# Minibinder design against a Rosaceae alpha-beta plait protein

The target was a putative nucleotide-binding alpha-beta plait domain-containing protein from Rosaceae.

Target sequence: MSKLGLLRTSIRSTLAARSQNHRLLPSLLREPQRRFSTEAGQPPQDSAPVQPPPSLDATVDQFVQNPSGGVVYGKLLGITRNTLKTDIVNLLEGCNLRLEDVKVQYNGPFVPSGMMVQFPSQRAYETAFRAISRLGQVFRLERSDRQRWDAVTHYDGKTVLIEGIPRIANTEDVERFLSGTPYVSSSVQLFMKAAFPEPIRMATVRFPSQIQAMNAYITKNKGFIQNNQVLMRVLQ

Starting binder sequence: SEEEALEMMQQLVAYNDEEQVRDWFEGMFYEEQGPDAPYEEMEREFQEFLELWRGLKELYDELMAAANQ

A model of the two together, with the target as the first chain:
């Protein structure tokens, strides 16, 4: 069975069950769901509107004199949950990329959906495009822009996501769990995730450094909030 | 597998932009059919898929609204 064929069948079954008397489908509601709104204070990914130029005359002058400094933005699709920024920088080694030139784009439930890449030149972008094309159909590189780049948050290894928080837990419960770590006290943000058998909370927490975030992950991952084992991830 | 289909449904309901859905669908379509598959076939199947996605998205939004009450 093709993946698309199975997916269509699964969607049709899900919708049919809704119309037959069941308004809630446990598997869809109870499974991890991507938040597509301002969860953790983040704007929607990759759909941020392009900001209009300030004015026509000023825009023309800026474009003629300073055409974006040669920087070209791209969006990389086809990544998996395990794709690291370093994998992409190494894949595109001929393009003069550094880790800060790559942002991971997360959807609402913080599943990686793509990466935004800042290329130093049009030539670097073209080199990347050819390199990706030679790998077959695994990745796709699309042209993007500065506004979409700016809309994607640099978590930069300093934010930890906590999954599996009990539905009834509050911010104080999360802070108690994080006790002994140097988390930024005002940064804890809770949000709901649809899951089986009942919705559960997720939280994001910032740390002052990558090392502190990683240490918190190492020491607290798979710990418990109330009776739930939580899983943590450091957001790239 | 059925678990993969569920994971894909969860990924898809996180999209808010039909162009994101198109990009995802085109990738899957050509991965399965090969790069030489006719664009018109892809477009036709995408339009059918898009209707399914809109239904699924509406259901997901209703479930999330109920869960947040």
């Amino acid at each position: 069975m093709s993946k698309l064929g199975l997916l269509r069948t699964s969607i049709r079954s899900t919708l049919a069950a809704r119309s037959q008397n069941h308004r809630l489908l446990p598997s869809l509601l109870r499974e991890p769901q991507r938040r597509f709104s301002t969860e953790a204070g983040q704007p929607p990914q990759d759909s941020a509107p392009v900001q209009p130029p300030p004015s026509l005359d000023a825009t023309v002058d800026q474009f003629v004199q300073n055409p974006s400094g040669g920087v070209v933005y791209g969006k990389l699709l086809g990544i998996t949950r395990n794709t690291l920024k370093t994998d992409i920088v190494n894949l595109l080694e001929g393009c003069n990329l550094r880790l800060e030139d790559v942002k991971v784009q997360y959807n609402g439930p913080f599943v990686p959906s793509g990466m935004m890449v800042q290329f130093p030149s049009q030539r670097a972008y073209e080199t990347a495009f050819r390199a990706i094309s030679r790998l077959g159909q695994v990745f796709r590189l699309e042209r993007s822009d500065r506004q979409r780049w700016d809309a994607v948050t640099h978590y930069d290894g300093k934010t930890v996501l906590i999954e599996g928080i009990p539905r009834i837990a509050n911010t104080e419960d999360v802070e108690r769990f994080l006790s002994g770590t140097p988390y930024v006290s005002s940064s804890v943000q809770l949000f709901m995730k649809a899951a089986f058998p009942e919705p559960i909370r997720m939280a994001t927490v910032r740390f002052p450094s990558q090392i502190q975030a990683m240490n918190a992950y190492i020491t607290k991952n798979k710990g418990f909030i109330q009776n739930n084992q939580v899983l943590m991830r450091v957001l790239q | 597998s059925e678990e993969e289909a569920l994971e894909m449904m969860q990924q898809l309901v996180a999209y808010n932009d039909e162009e994101q859905v198109r990009d995802w669908f085109e990738g899957m379509f050509y991965e399965e059919q090969g790069p030489d598959a006719p664009y018109e076939e892809m477009e036709r199947e995408f339009q059918e898929f898009l209707e399914l996605w809109r239904g699924l998205k509406e259901l997901y939004d209703e479930l999330m609204a109920a869960a947040n009450q």

Every structure here was predicted, and every binding outcome was computed from the modelled interface, not measured.

## Positions across the binder's helices

Trial 1 introduced E4D in helix 1 and D61A in helix 3 of the binder. The starting design, serving as parent, had no reliable placement on the target, so its residues had no assignable partners. Predicted binding was essentially unchanged. Shortening one acidic side chain and removing another left the placement unresolved, and the parent was kept.

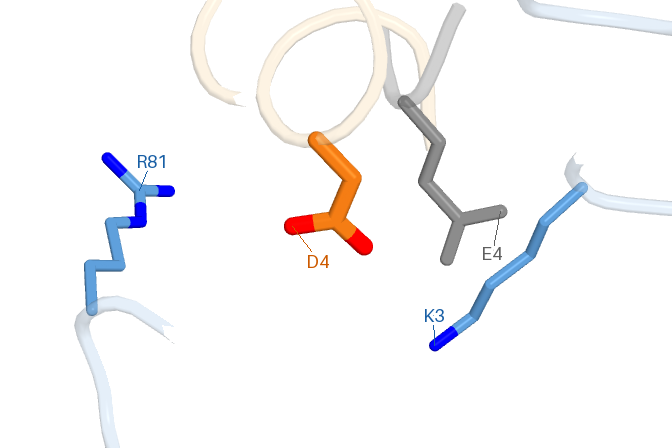
E4D near target K3 and R81, with the old side chain gray, the new one orange and target residues blue. Only one of the repeated predictions is pictured each time, with dashes for its possible hydrogen bonds; the discussion ignores those that don't recur across predictions.

Trial 2 paired L6I in helix 1 with F49Y in helix 3, neither at a known contact. The variant was less likely to bind, by the model, and was dropped. Its position was also uncertain. Isoleucine suits helices less well than leucine, and tyrosine's hydroxyl is costly to bury, but neither substitution could be singled out.

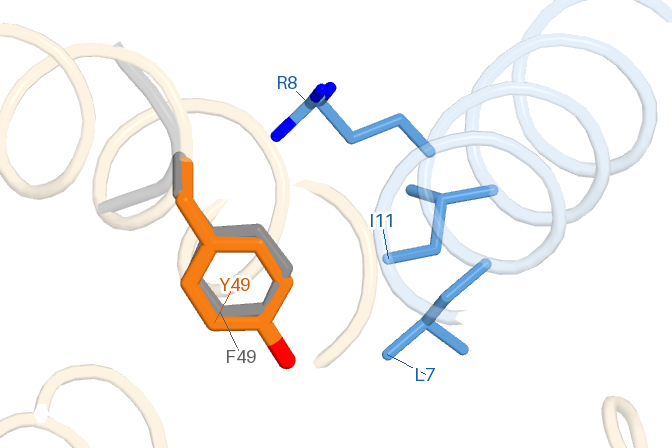
F49Y with target L7, R8 and I11.

Trial 3 combined Q11A in helix 1 and Y60F in helix 3, again without identifiable partners. The prediction hardly moved. Losing an amide and a hydroxyl produced no defined interface, so the parent stayed.

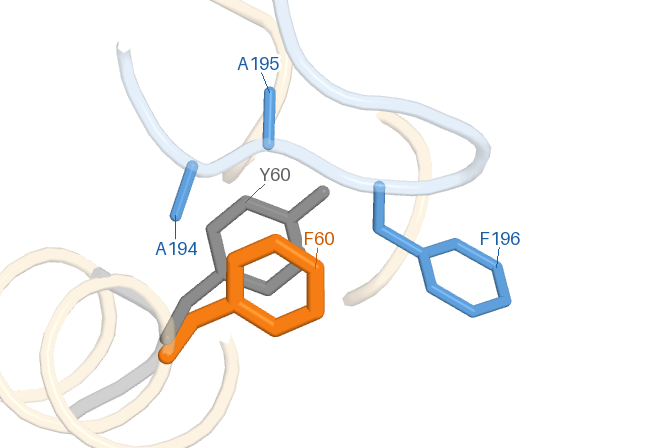
Y60F with target A194, A195 and F196.

In trial 4, E26D shortened a helix 2 glutamate whose contacts were unknown. The model found binding about as likely as before, and the parent was retained. D26 kept the negative charge but had no consistent contact with the target.

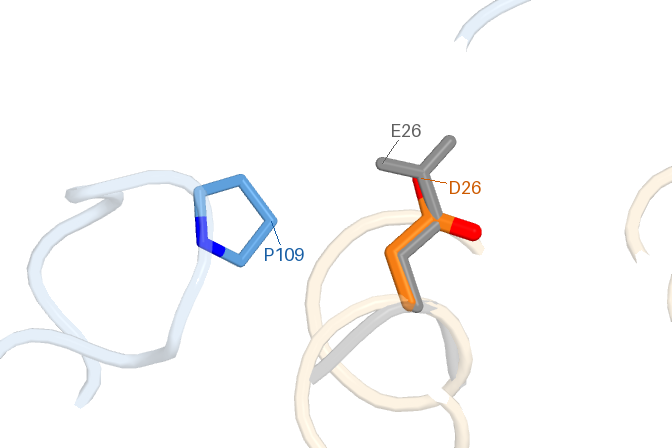
E26D with target P109.

Trial 5 made Q10I in helix 1 and E32S in helix 2, both lacking established partners. Predicted binding weakened, and the pair was discarded. With the complex still unresolved, no contact explained the decline.

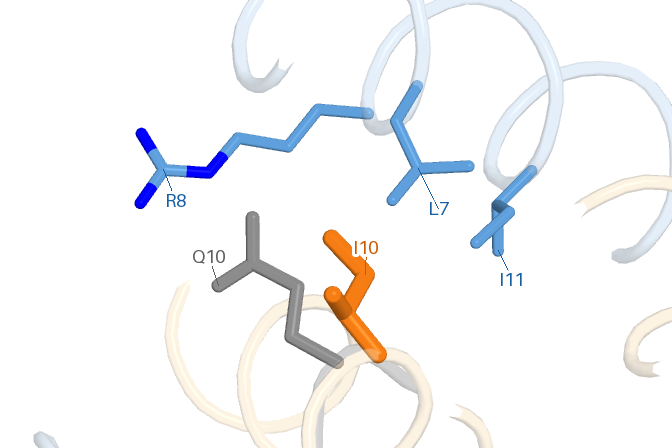
Q10I with target L7, R8 and I11.

Q11I, in trial 6, made the unplaced helix 1 glutamine hydrophobic. It left predicted binding much the same and was not adopted. Like alanine at this position, isoleucine failed to settle the binder on a site.

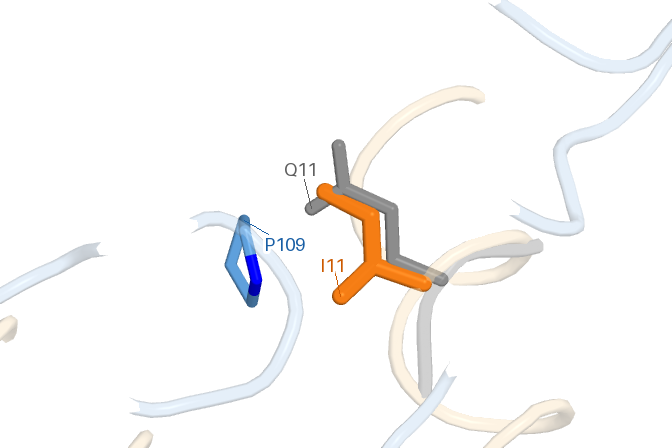
Q11I with target P109.

Trial 7 reversed a charge in helix 2 with E32K, where the glutamate had no assigned partner. By the model, this variant was less likely to bind, so the parent remained. Its placement was uncertain too. Both variants lacking E32 had lost ground, suggesting a role for the glutamate, although only this one isolated it.

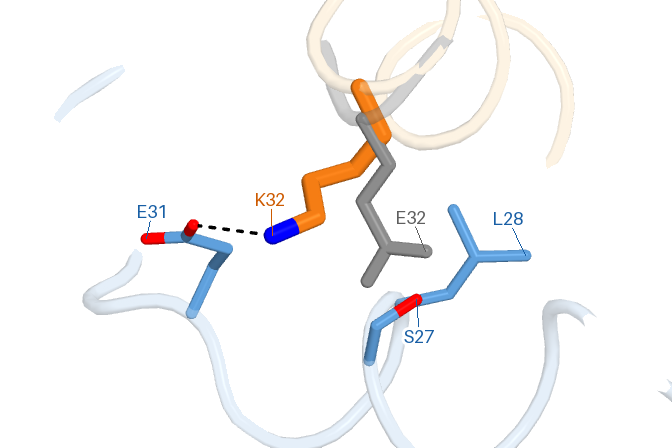
E32K with target S27, L28 and E31.

## Helix 1 and the start of helix 2

Trial 8 joined L6I to N16D, in the loop after helix 1; neither original residue had a dependable contact. Predicted binding held level, no clear interface appeared, and the parent was kept. L6I therefore did not carry a penalty in every combination.

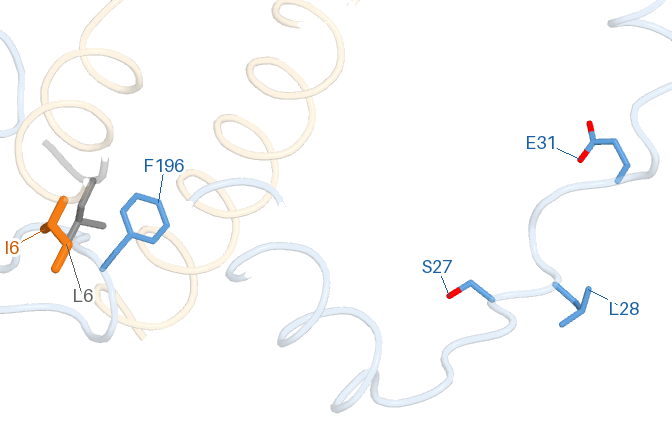
L6I with target S27, L28, E31 and F196.

Trial 9 applied Q20E and W24F to helix 2, whose partners were still unknown. The likelihood of binding barely changed in the model, and neither substitution was retained. An added charge and a smaller aromatic ring together left the binder's position in doubt.

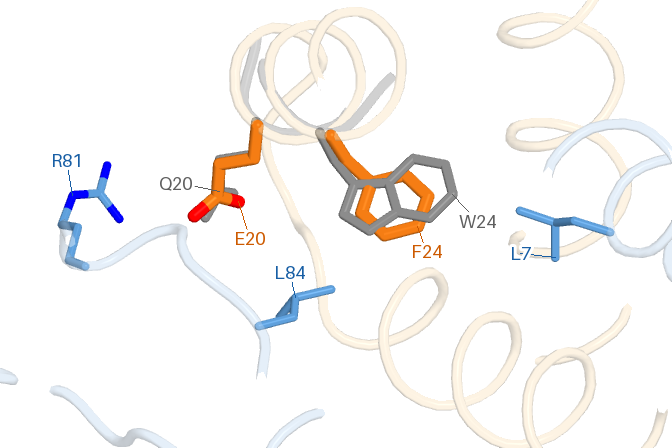
W24F and Q20E with target L7, R81 and L84.

For trial 10, L6M exchanged the unplaced leucine for a more flexible hydrophobic residue. Predicted binding was neither stronger nor weaker to any real degree. No trustworthy complex emerged, and the parent stood.

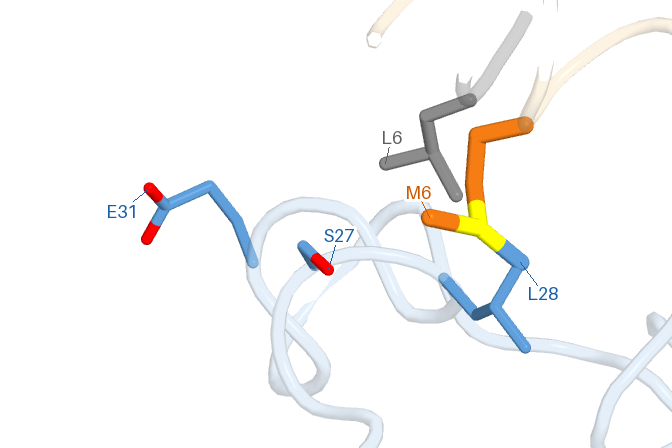
L6M with target S27, L28 and E31.

Trial 11 tested M9F at another helix 1 position without known partners. Weaker predicted binding ruled it out. A rigid ring may have fitted less easily than methionine, but the complex was too uncertain to show this.

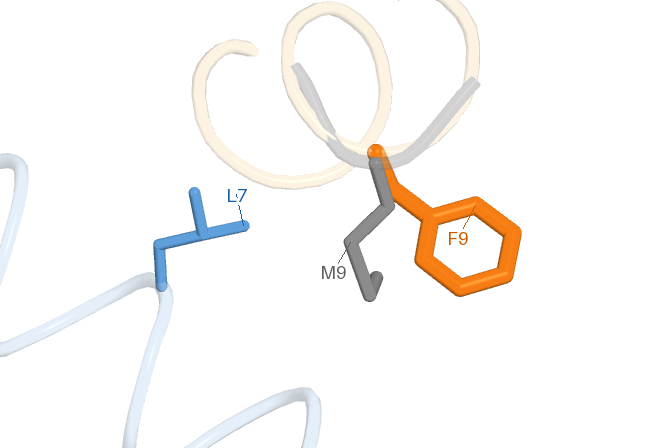
M9F with target L7.

Trial 12 removed a charge from helix 1 with E7A; the glutamate had no identifiable contact. This design was more likely to bind, by the model, and became the parent. A7 had no lasting contact with the target, so direct packing did not explain the gain. Alanine may have steadied the helix or removed an unfavorable charge.

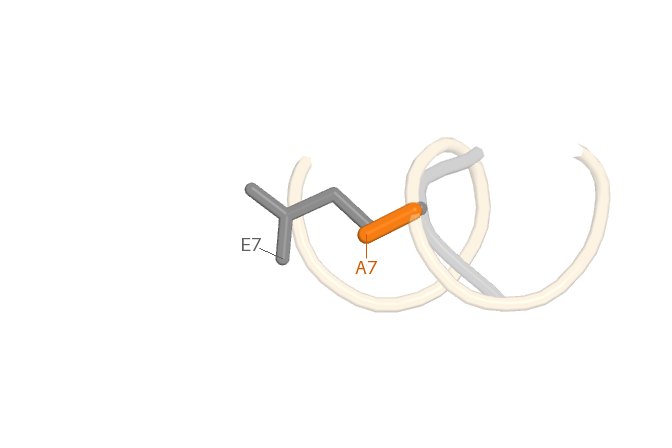
E7A, with no target residue close enough to be drawn.

## The middle of helix 2 and its neighbors

Trial 13 added W24F and G27F to the E7A parent. Binder W24 had rested against target L4 and L7, while G27 had no regular partner. Predicted binding became far stronger, and both substitutions were carried forward.

The binder shifted on the target. F24 lay against target A195 and F196, and its backbone hydrogen-bonded to that of target A194. F27 filled a surface formed by target G108, P109, K193, A195, I200 and M202. Binder A7 and M8 now met target F196, and binder M9 met target I11. In exchange, binder E2 lost its hydrogen bond and packing with target S55, and binder L6 left target Q62.

Glycine has no side chain to bury and tends to destabilize helices, so phenylalanine plausibly supplied both a hydrophobic anchor and a firmer helix. However, G27F was never tested alone, and W24F's earlier neutral result came with Q20E on a different parent. The credit belonged to the pair.

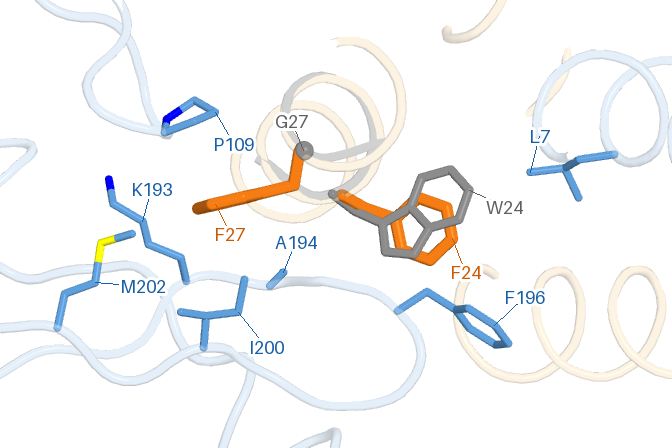
G27F and W24F with target L7, P109, K193, A194, F196, I200 and M202.

Trial 14 introduced A7R and E26K. In the parent, binder A7 touched target F196, while binder E26 lay against target N107 and P109 and hydrogen-bonded to the backbone of target G108. The variant was far less likely to bind, by the model, and was rejected.

The binder moved, and neither R7 nor K26 held a contact. Binder M8 lost target F196, binder Q11 lost its hydrogen bond to the target A195 backbone, and binder Y15 lost target A194. Arginine may have crowded the aromatic ring, and lysine's side chain cannot accept a hydrogen bond as glutamate's does. Either could have disrupted the fit.

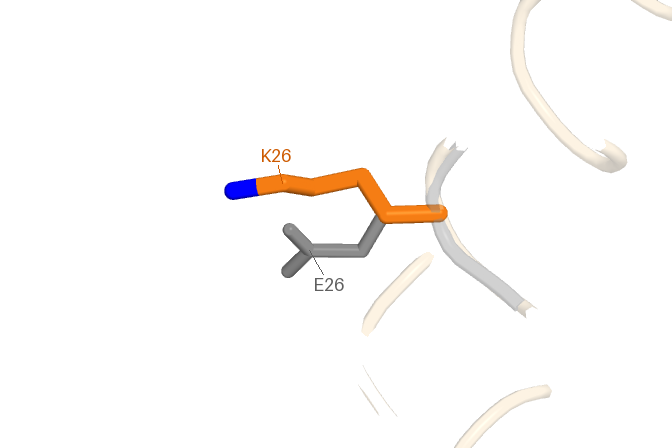
E26K, with no target residue close enough to be drawn.

## The ends of helix 2

Trial 15 made Q20E alone, at a binder glutamine that leaned on target A194. Predicted binding was weaker, and the parent was kept. E20 only grazed A194, and a new contact between binder Q11 and target F196 did not compensate. A charge beside this nonpolar residue was probably less welcome than a neutral amide, a cost that could have been hidden in trial 9's poorly placed binder.

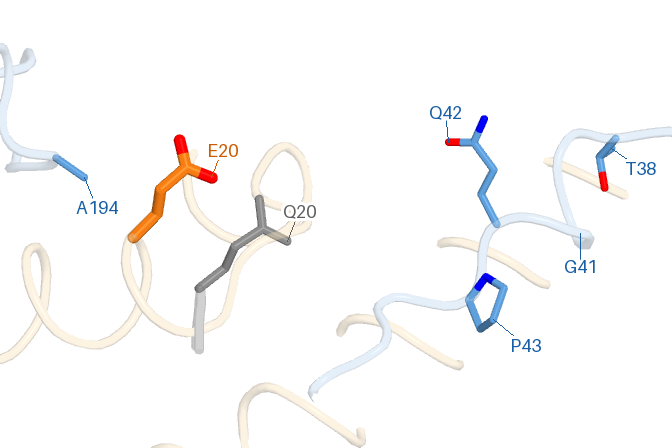
Q20E with target T38, G41, Q42, P43 and A194.

Trial 16 tested E32T. Binder E32 had nestled against target S2, K3 and L4, hydrogen-bonding to S2 and to the backbone of K3 and L4. Predicted binding fell sharply, and the substitution was discarded. The model could no longer place the binder reliably. Glutamate probably capped the start of the target's helix, where exposed backbone NH groups favor a negative acceptor. Threonine lacked the reach and charge, as did serine earlier, while lysine had the opposite charge.

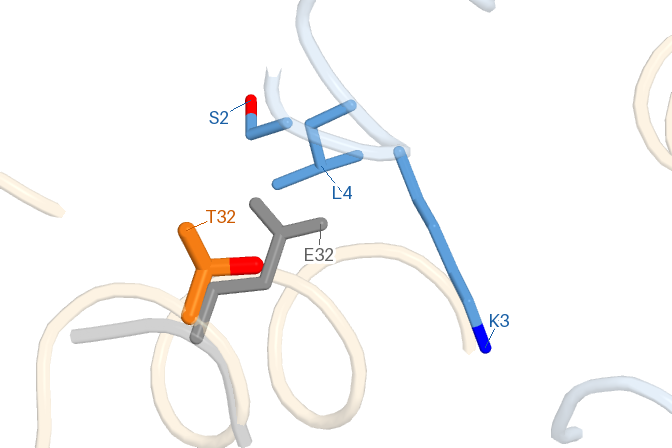
E32T laid onto the parent's pose, with target S2, K3 and L4.

## What the target asks of a binder

The best design came from trial 13 and carried E7A, W24F and G27F. Its predicted binding was far stronger than the starting design's, and its interface was modelled with confidence.

Final binder sequence: SEEEALAMMQQLVAYNDEEQVRDFFEFMFYEEQGPDAPYEEMEREFQEFLELWRGLKELYDELMAAANQ

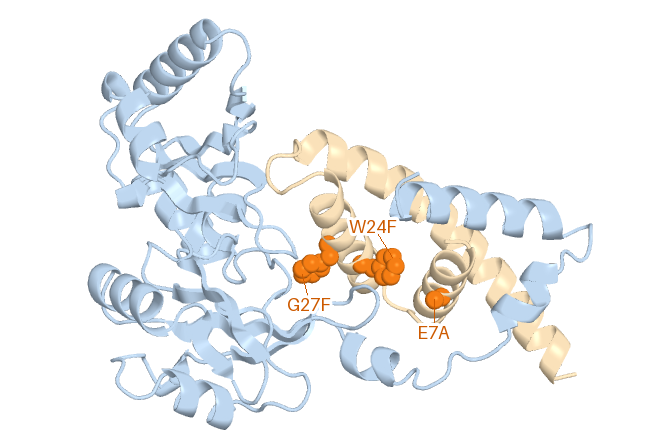
The whole final complex, with the target pale blue, the binder pale orange and side chains that differ from the start as orange spheres.

The predictions favor a hydrophobic center on binder helix 2: phenylalanines at 24 and 27, covering the target's A194–F196 loop and the surface around P109, I200 and M202. Around it, they favor glutamate at binder position 32 for the target's S2–L4 backbone and neutral glutamine at 20 beside target A194. Small alanine suited binder position 7 near target F196, and binder E26 offered an acceptor to target G108, though its contribution was never isolated in this complex.

The modelled interface also placed binder M8, M9, F25, M28, F29, F49, L52 and L56 against target L4, L7 or I11, arguing for hydrophobic side chains there. Binder D36 and E45 formed salt bridges with target R81 and R8, respectively. None of these positions was varied in the final complex, so their importance remained an inference.

The predictions argue against losing the glutamate at binder position 32, putting a negative charge at 20, or introducing long positive side chains at 7 and 26 together.